The target is a DUF2846 domain-containing protein from Sphingomonadaceae, possibly just one domain of it, with this sequence: MIRSVAAAALLIAVPVSAQDAVPTEAEGKIVIYRGGSVWGAGVACPVRYEGKEVVELGRGKFAEWSVAPGRYILTNKTASVEVNVAAGETRYVRCQIKTGFMSGRADLQIVDRASFEDVQGDLERKDIAAR

The starting design is an antibody Fv: VH: QVQLQQSGADLVRPGASVKLSCTASGFTFTSPHIHWVKQRPEQGLEWIGRIDLVDGSTKYAPKFQDKATLTADTSSNTAYLQLSSLTSEDTAVYYCGRRPRKGSWGQGTTLTVSS VL: DIVMTQSQKLMSTSVGDRVSITCKASQIVYNLLAWYQQKPGQSPKPLIYLASRRHTGVPDRFTGSGSGTDFTLTINNVQSDDLADYFCLQYLNNRLTFGAGTKLELK

Predicted complex (target, then binder):
């Protein structure tokens, strides 16, 4: 007759501050930018979501799009990119005009923060509405 | 390692115009902006404007819109600052530079406006 | 027009001290904030870009912090070579505006 009852694992409930005034869930961001390259200078880069234009980027522009967390398929002309955005996360999309063979074609690429930071100081911010 | 070389000191009379130069070595098309900054003795730094060496577009601080003209010669990688209707208030050191990440400013050009 | 305010014009310090120089923007500038050092008769030298990134060759004792509107340059273990003017600048939208500067001198 031996009762080896290990001390009950103490489930420490993390105290949750009772703050009903906590703001809604944190938004994410999609930063969309186009560098200063001379190639395709007369060609715009429209970026669309669900068929509606979010922003149109000329040379040396960027836009910050505040969005709810979720999956976003961004398009222009013949290109598309899928961007998954978590709460509080910032994702980066580069628009690049392809010249030479297929003049006037805009391309969209997911890039890292470092790629944006490398050129950010040459860019002008263009406003877009939050979603 | 882009280096910016500025033109030498200049002494001019009131009412004249002057054109200062800034030549970039190793310049790239992906970071094409040259900024111009004025510094007077014992005073702060004032942004004059910037020029995009790829498309020639300019932006000016409101204070300098009627004083300064920015131009460029992309074949020589040279930016120019023209100052018109000079007064003693234009006596200063003038710097050209790239945005903060892209390195140092030029060595500065001292302009003296004196009768 | 974005105004940059450095509230202290002059700070007296001793070698080995820790000093903090502040800079406040009149509008949000995100992290597009730089710090420059200038010694008499010299061109300004870059210290910090993107609010917190040190330029190549800048000693670790220089640190930048802040975002949005409130920024700080901290100098740990001040050396005599650090005695200079320090100014912030913002570079949002291809426009620069400068703080008036903070002079750091020996006590």
């Amino acid at each position: 007759m031996i009762r080896s009852v290990a001390a009950a694992a103490l489930l420490i409930a993390v105290p949750v501050s009772a703050q009903d005034a906590v703001p809604t869930e944190a938004e994410g961001k999609i930063v969309i930018y186009r560098g200063g390259s001379v190639w395709g200078a007369g060609v715009a880069c429209p970026v669309r979501y669900e068929g509606k234009e979010v922003v149109e980027l000329g040379r040396g522009k960027f836009a910050e799009w505040s969005v709810a967390p979720g999956r976003y398929i961004l398009t222009n002309k013949t290109a598309s990119v899928e961007v998954n955005v978590a709460a509080g996360e910032t994702r980066y999309v580069r628009c690049q005009i392809k010249t030479g063979f297929m003049s006037g074609r805009a391309d969209l690429q997911i890039v890292d923060r470092a790629s944006f930071e490398d050129v950010q100081g040459d860019l002008e911010r263009k406003d877009i509405a939050a979603r | 390692q882009v280096q910016l070389q500025q033109s030498g000191a200049d002494l001019v009379r009131p009412g004249a115009s002057v054109k200062l130069s800034c030549t970039a070595s190793g310049f790239t098309f992906t970071s094409p902006h040259i900024h111009w900054v004025k510094q007077r003795p014992e005073q702060g730094l004032e942004w004059i404007g910037r020029i995009d060496l790829v498309d020639g577009s300019t932006k000016y601080a409101p204070k300098f819109q009627d004083k300064a003209t920015l131009t460029a010669d992309t074949s020589s990688n040279t930016a120019y600052l023209q100052l018109s209707s000079l007064t003693s208030e234009d006596t200063a050191v003038y710097y050209c530079g790239r945005r903060p990440r892209k390195g140092s400013w030029g060595q500065g050009t001292t302009l003296t406006v004196s009768s | 027009d974005i105004v940059m305010t450095q509230s202290q014009k002059l700070m007296s310090t001793s070698v080995g001290d820790r000093v903090s120089i502040t800079c406040k923007a009149s509008q949000i500038v995100y992290n597009l904030l730089a710090w420059y050092q200038q010694k008499p008769g010299q061109s300004p030298k870059p210290l910090i870009y993107l609010a917190s990134r040190r330029h190549t060759g800048v000693p670790d004792r220089f640190t930048g912090s802040g975002s949005g509107t409130d920024f700080t340059l901290t100098i740990n273990n001040v050396q005599s070579d650090d005695l200079a003017d320090y100014f912030c600048l913002q570079y949002l939208n291809n426009r620069l505006t400068f703080g008036a500067g903070t002079k750091l001198e020996l006590k």

Residues are numbered sequentially along each chain, not by an antibody scheme. All structures and changes in binding here are computed, not measured.

The Fv sits on an acidic target helix and its neighboring loops. Heavy-chain R99, R101 and K102 meet the target's D118 and D122, while heavy-chain D52 and D55 form salt bridges with its R59. Light-chain L32, L50 and Y91 rest against the helix at Q120, E117 and G121, respectively.

The first candidate carries heavy-chain V54Y+R99L and light-chain N93R, and is predicted to bind worse than the start. It has no reliable pose to inspect. Leucine cannot keep R99's salt bridge to the target's D122, and the other mutations disturb contacts with V38, R59 and R125, so any of them could be responsible.

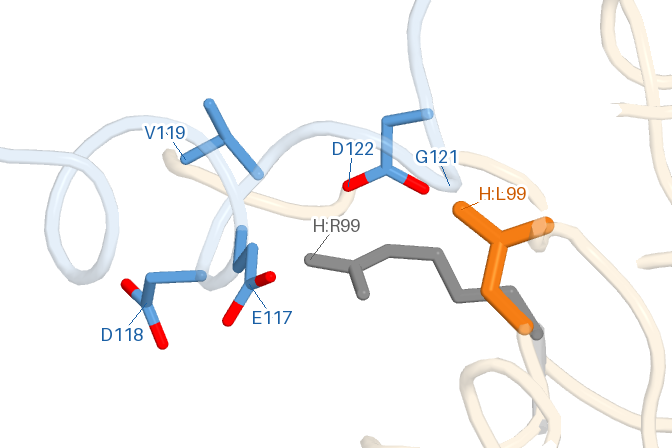
Heavy-chain R99L overlaid on the earlier pose near target D118, G121 and D122, with the old side chain gray, the new one orange and the target blue. Only one of the repeated predictions is pictured each time, with dashes for its possible hydrogen bonds; only those that persist from model to model count as bonds in the text.

With heavy-chain S31L and light-chain Y30E+L50V, recognition of the target is expected to deteriorate. The binder's placement becomes uncertain. Leucine lacks the hydroxyl that suits S31's hydrogen bond to the target's D122, glutamate brings negative charge near its E64, and valine has less reach toward E117. Their effects can't be separated.

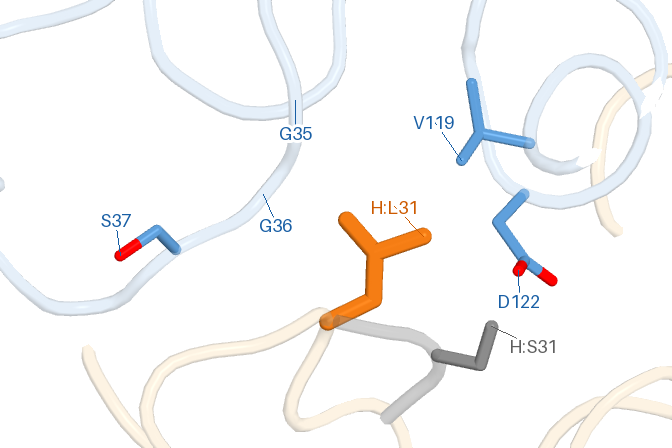
Heavy-chain S31L near target G36, V119 and D122.

Predicted binding after heavy-chain H33E+V54Y+D55W declines, again without a trustworthy pose. H33 lay against the target's D122, where glutamate might be repelled. The other mutations put bulky rings by the target's V38 and R59 and remove D55's salt bridge.

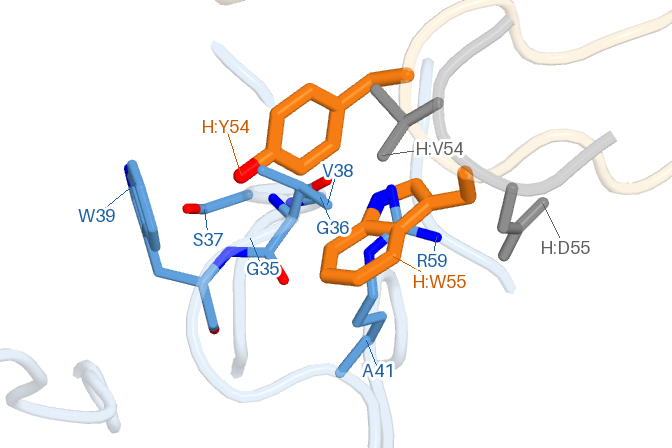
Heavy-chain V54Y+D55W overlaid on the earlier pose near target V38, W39 and R59.

Introduce light-chain Y30R alone and what you get is a drop in modelled binding. The tyrosine only grazed the target's E64 and R125. Arginine might pair with the first but be repelled by the second, though no dependable pose emerges to test that idea.

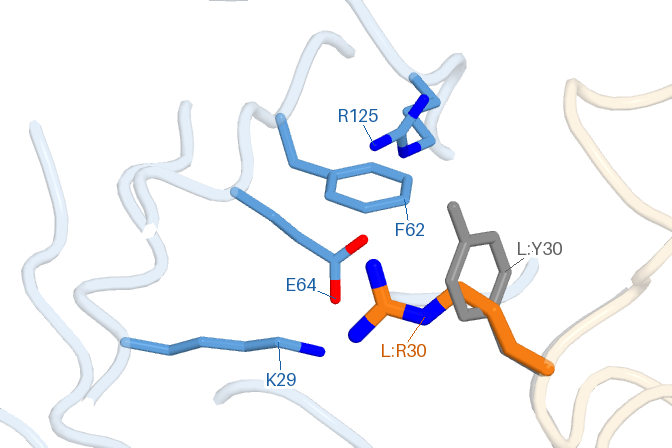
Light-chain Y30R overlaid on the earlier pose near target E64 and R125.

Carrying heavy-chain V54E, the binder is predicted to bind better than the start. Valine packed against the target's V38 and R59, whereas glutamate just brushes V38. Light-chain Y30 gains packing on E64, and light-chain N94 loses a hydrogen bond to the L123 backbone. Extra negative charge near R59 may help, but no new salt bridge appears, so the contacts leave the gain unexplained. This becomes the best design so far.

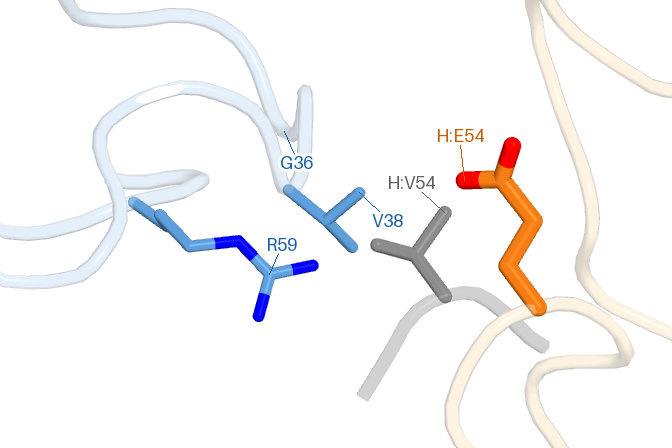
Heavy-chain V54E near target V38 and R59.

Should heavy-chain P32Y+E54V+P100S be made next, computed recognition improves. Where P32 made no lasting contact, tyrosine packs on the target's G36 and hydrogen-bonds through its backbone to D122, something proline's lack of an amide hydrogen may have prevented. S100 lightly touches D118 and D122, and the restored V54 packs on V38 and R59 again.

Nearby, heavy-chain R101 gains a backbone hydrogen bond to the target's D118, while heavy-chain R99 loses its bonds to D118 and D122. With position 54 back to valine, the advance over the start belongs to the two proline replacements, in unknown shares. This candidate is carried forward.

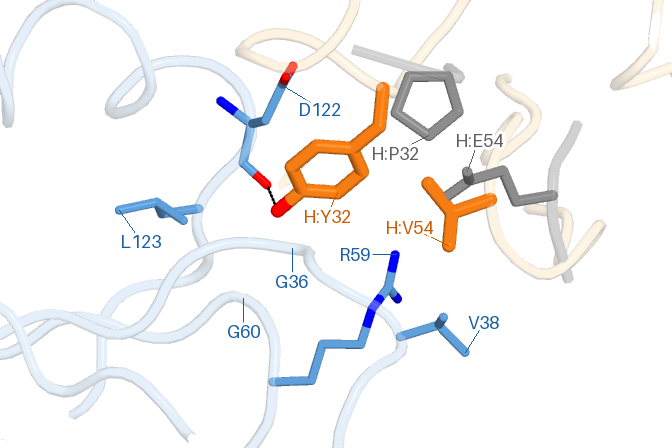
Heavy-chain P32Y+E54V near target G36, V38, R59 and D122.

Predicted binding after heavy-chain D52A and light-chain Y91S+N93Q falls sharply. Alanine gives up the salt bridge to the target's R59, serine removes the ring lying on G121, and the longer glutamine may miss N93's hydrogen bond to the R125 backbone. The pose is too uncertain to say which matters most.

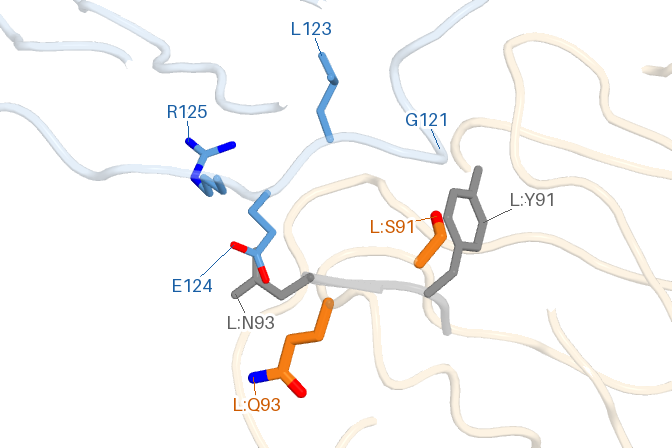
Light-chain Y91S+N93Q overlaid on the earlier pose near target G121, E124 and R125.

Introduce heavy-chain D52Q and light-chain N93K+N94K and the result is a large predicted decline. No convincing complex forms. The charge pairing between D52 and the target's R59 is again removed, and long, positive lysines replace compact asparagines beside its E124 and R125. They might suit the acid, but could be repelled by the arginine.

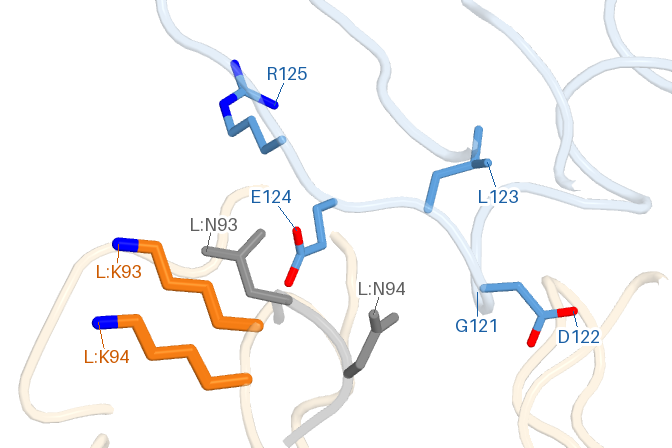
Light-chain N93K+N94K overlaid on the earlier pose near target D122, E124 and R125.

With heavy-chain F29S, the binder is expected to bind better than the best design so far. Neither side chain makes a persistent contact with the target, so the interface offers no explanation. Removing the ring might let this loop, which also carries Y32, settle differently. The serine is kept.

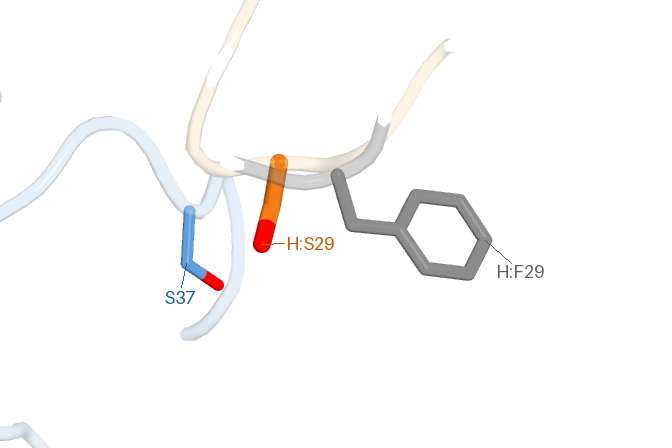
Heavy-chain F29S near target S37.

Make heavy-chain S100D, and modelled recognition deteriorates. Serine skimmed the target's D118, G121 and D122, while aspartate only skims D118. Neighboring heavy-chain R101 trades its backbone hydrogen bond to D118 for a salt bridge. A likely problem is the added negative charge beside two target aspartates, and S100 stays.

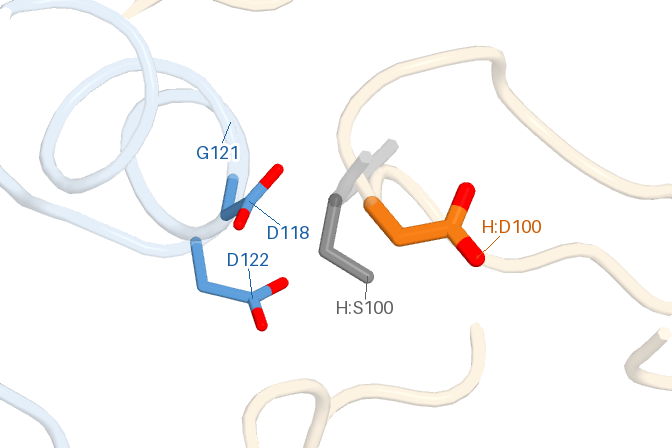
Heavy-chain S100D near target D118, G121 and D122.

Computed binding after light-chain L50R weakens. Leucine packed on both E117 and Q120 of the target helix. Arginine adds a salt bridge to E117 but leaves Q120, and light-chain N31 loses its hydrogen bond to Q120 too. Light-chain R53 already pairs with E117, so another charge there may be worth less than the fit it disrupts.

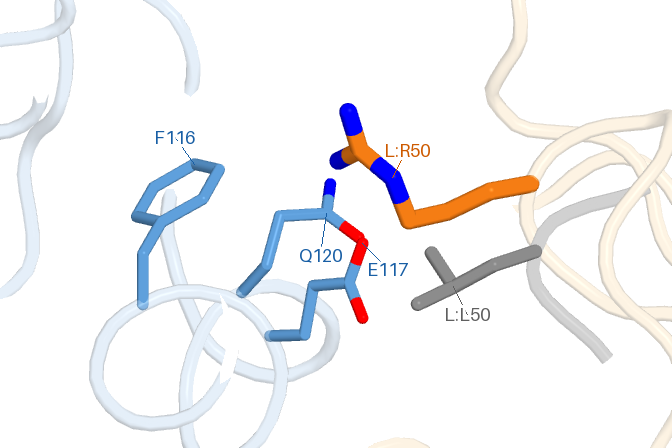
Light-chain L50R near target E117 and Q120.

Introduce heavy-chain D52G and you get a loss of predicted binding. The salt bridge to the target's R59 disappears and the pose shifts. Heavy-chain Y32 loses its packing on G36 and its backbone bond to D122, contacts that pass to heavy-chain S31 and H33, while heavy-chain T30 leaves V119. This single mutation suggests that D52 helps hold the binder in register, consistent with the setbacks in candidates containing D52A or D52Q.

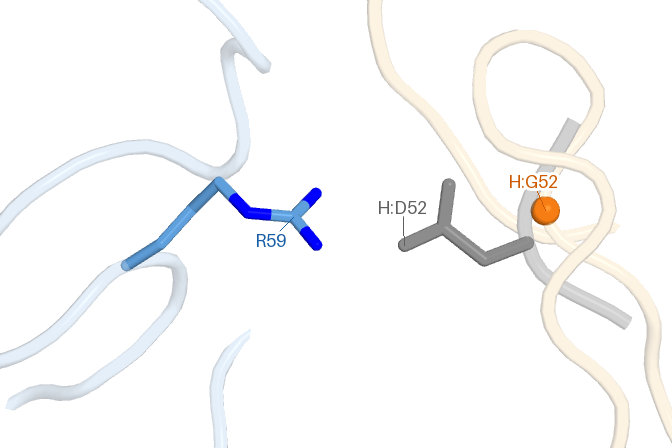
Heavy-chain D52G near target R59.

Carrying heavy-chain V54Y by itself, the binder is predicted to bind far worse than the best design so far. Tyrosine still packs on the target's V38 but no longer on R59, and light-chain L50 loses its packing on Q120. Glutamate also gave up the R59 contact, yet helped in an earlier design, so the ring's bulk is the more plausible culprit. It may have hurt the earlier combinations containing V54Y as well.

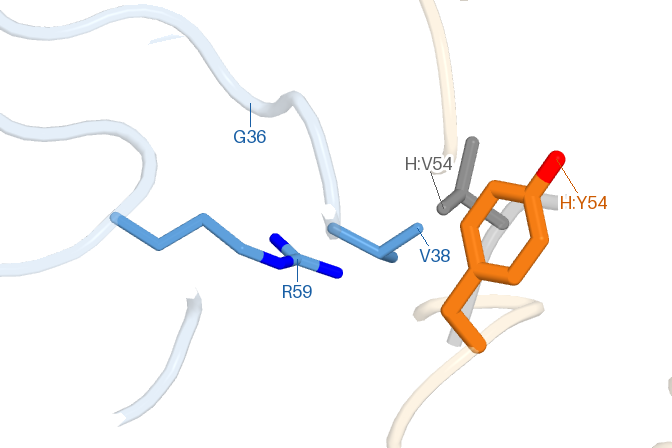
Heavy-chain V54Y near target G36, V38 and R59.

Should heavy-chain D55Q be made, recognition is expected to worsen. Glutamine packs on the target's V38 and hydrogen-bonds to R59, but cannot form aspartate's salt bridge. Heavy-chain V54 slips off R59, light-chain N31 loses its bond to Q120, and heavy-chain R101 rearranges along E117 and D118. A neutral hydrogen bond seems a poor substitute for charge here.

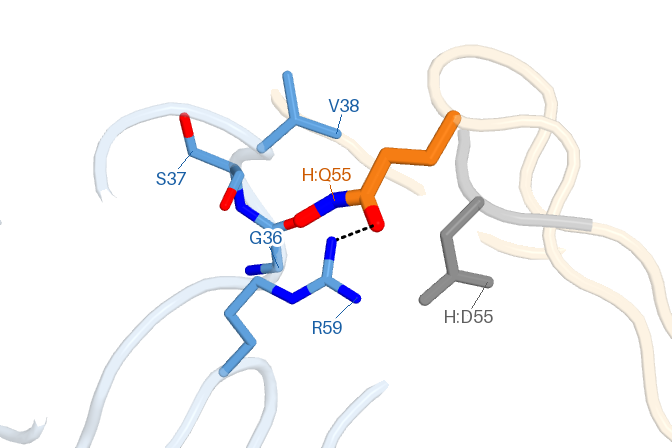
Heavy-chain D55Q near target V38 and R59.

Modelled binding after heavy-chain Y32H+S100N and light-chain L32N drops steeply. The binder finds no well-defined position. Histidine may not reproduce tyrosine's fit against the target's G36 and D122, asparagine at 100 adds bulk near D118, and light-chain position 32 loses the greasy side chain that lay on Q120. None can be blamed individually.

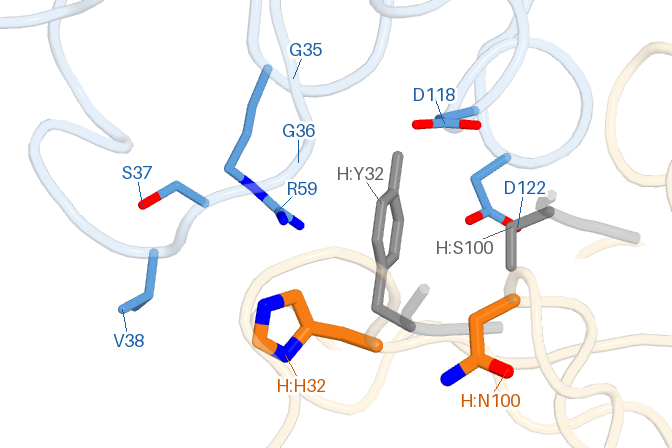
Heavy-chain Y32H+S100N near target G36, D118 and D122.

Introduce heavy-chain R99S and light-chain L32F+Y91F and what you get is an improvement in predicted binding. R99 had been left merely packing on the target's G121, whereas serine hydrogen-bonds to the G121 backbone and to D122. F32 keeps leucine's contact with Q120 and also reaches the target's F62. F91 rests on G121 as tyrosine did, so that contact doesn't need the hydroxyl.

Elsewhere, light-chain N94 gains a hydrogen bond to the target's D122 backbone, and heavy-chain R101 exchanges its backbone bond to D118 for a salt bridge. Closer polar pairing and broader aromatic packing could both contribute, but the credit is shared. All three mutations are kept.

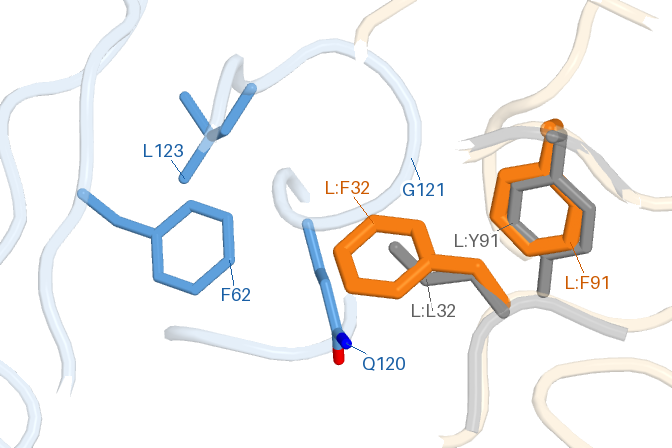
Light-chain L32F+Y91F near target F62, Q120 and G121.

That candidate is the best overall, with a confidently modelled interface and far better predicted binding than the start. It carries heavy-chain F29S+P32Y+R99S+P100S and light-chain L32F+Y91F: VH: QVQLQQSGADLVRPGASVKLSCTASGFTSTSYHIHWVKQRPEQGLEWIGRIDLVDGSTKYAPKFQDKATLTADTSSNTAYLQLSSLTSEDTAVYYCGRSSRKGSWGQGTTLTVSS VL: DIVMTQSQKLMSTSVGDRVSITCKASQIVYNFLAWYQQKPGQSPKPLIYLASRRHTGVPDRFTGSGSGTDFTLTINNVQSDDLADYFCLQFLNNRLTFGAGTKLELK

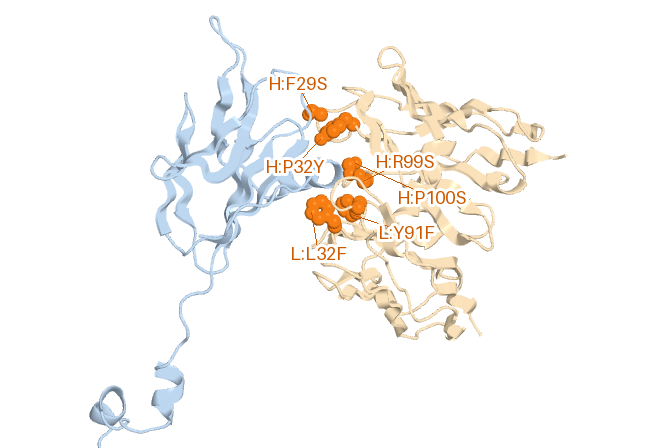
The final complex, with the target pale blue, the binder pale orange and side chains that differ from the start as orange spheres.

So what does this target want? At its R59, the predictions favor aspartates at both heavy-chain 52 and 55. Between them, position 54 accommodates valine or glutamate. Around the target's G36, G121 and D122, they favor a combination of heavy-chain Y32 and small, neutral serines at heavy-chain 99 and 100, with H33 packing alongside. Heavy-chain S29 is preferred too, for no visible reason.

Along the helix, the favored design offers hydrophobic side chains: light-chain L50 on the target's E117 and Q120, F32 on Q120 and F62, and F91 on G121. Light-chain N31 hydrogen-bonds to Q120, and light-chain N93 and N94 to the target's backbone. Heavy-chain R101 and K59 and light-chain R53 pair with D118, E124 and E117, respectively.

The predictions argue against removing either aspartate facing R59, placing a bulky tyrosine at heavy-chain 54 or an acid at heavy-chain 100, and putting arginine at light-chain 30 or 50. Acidic as this surface is, they tend to favor a close fit over extra positive charge.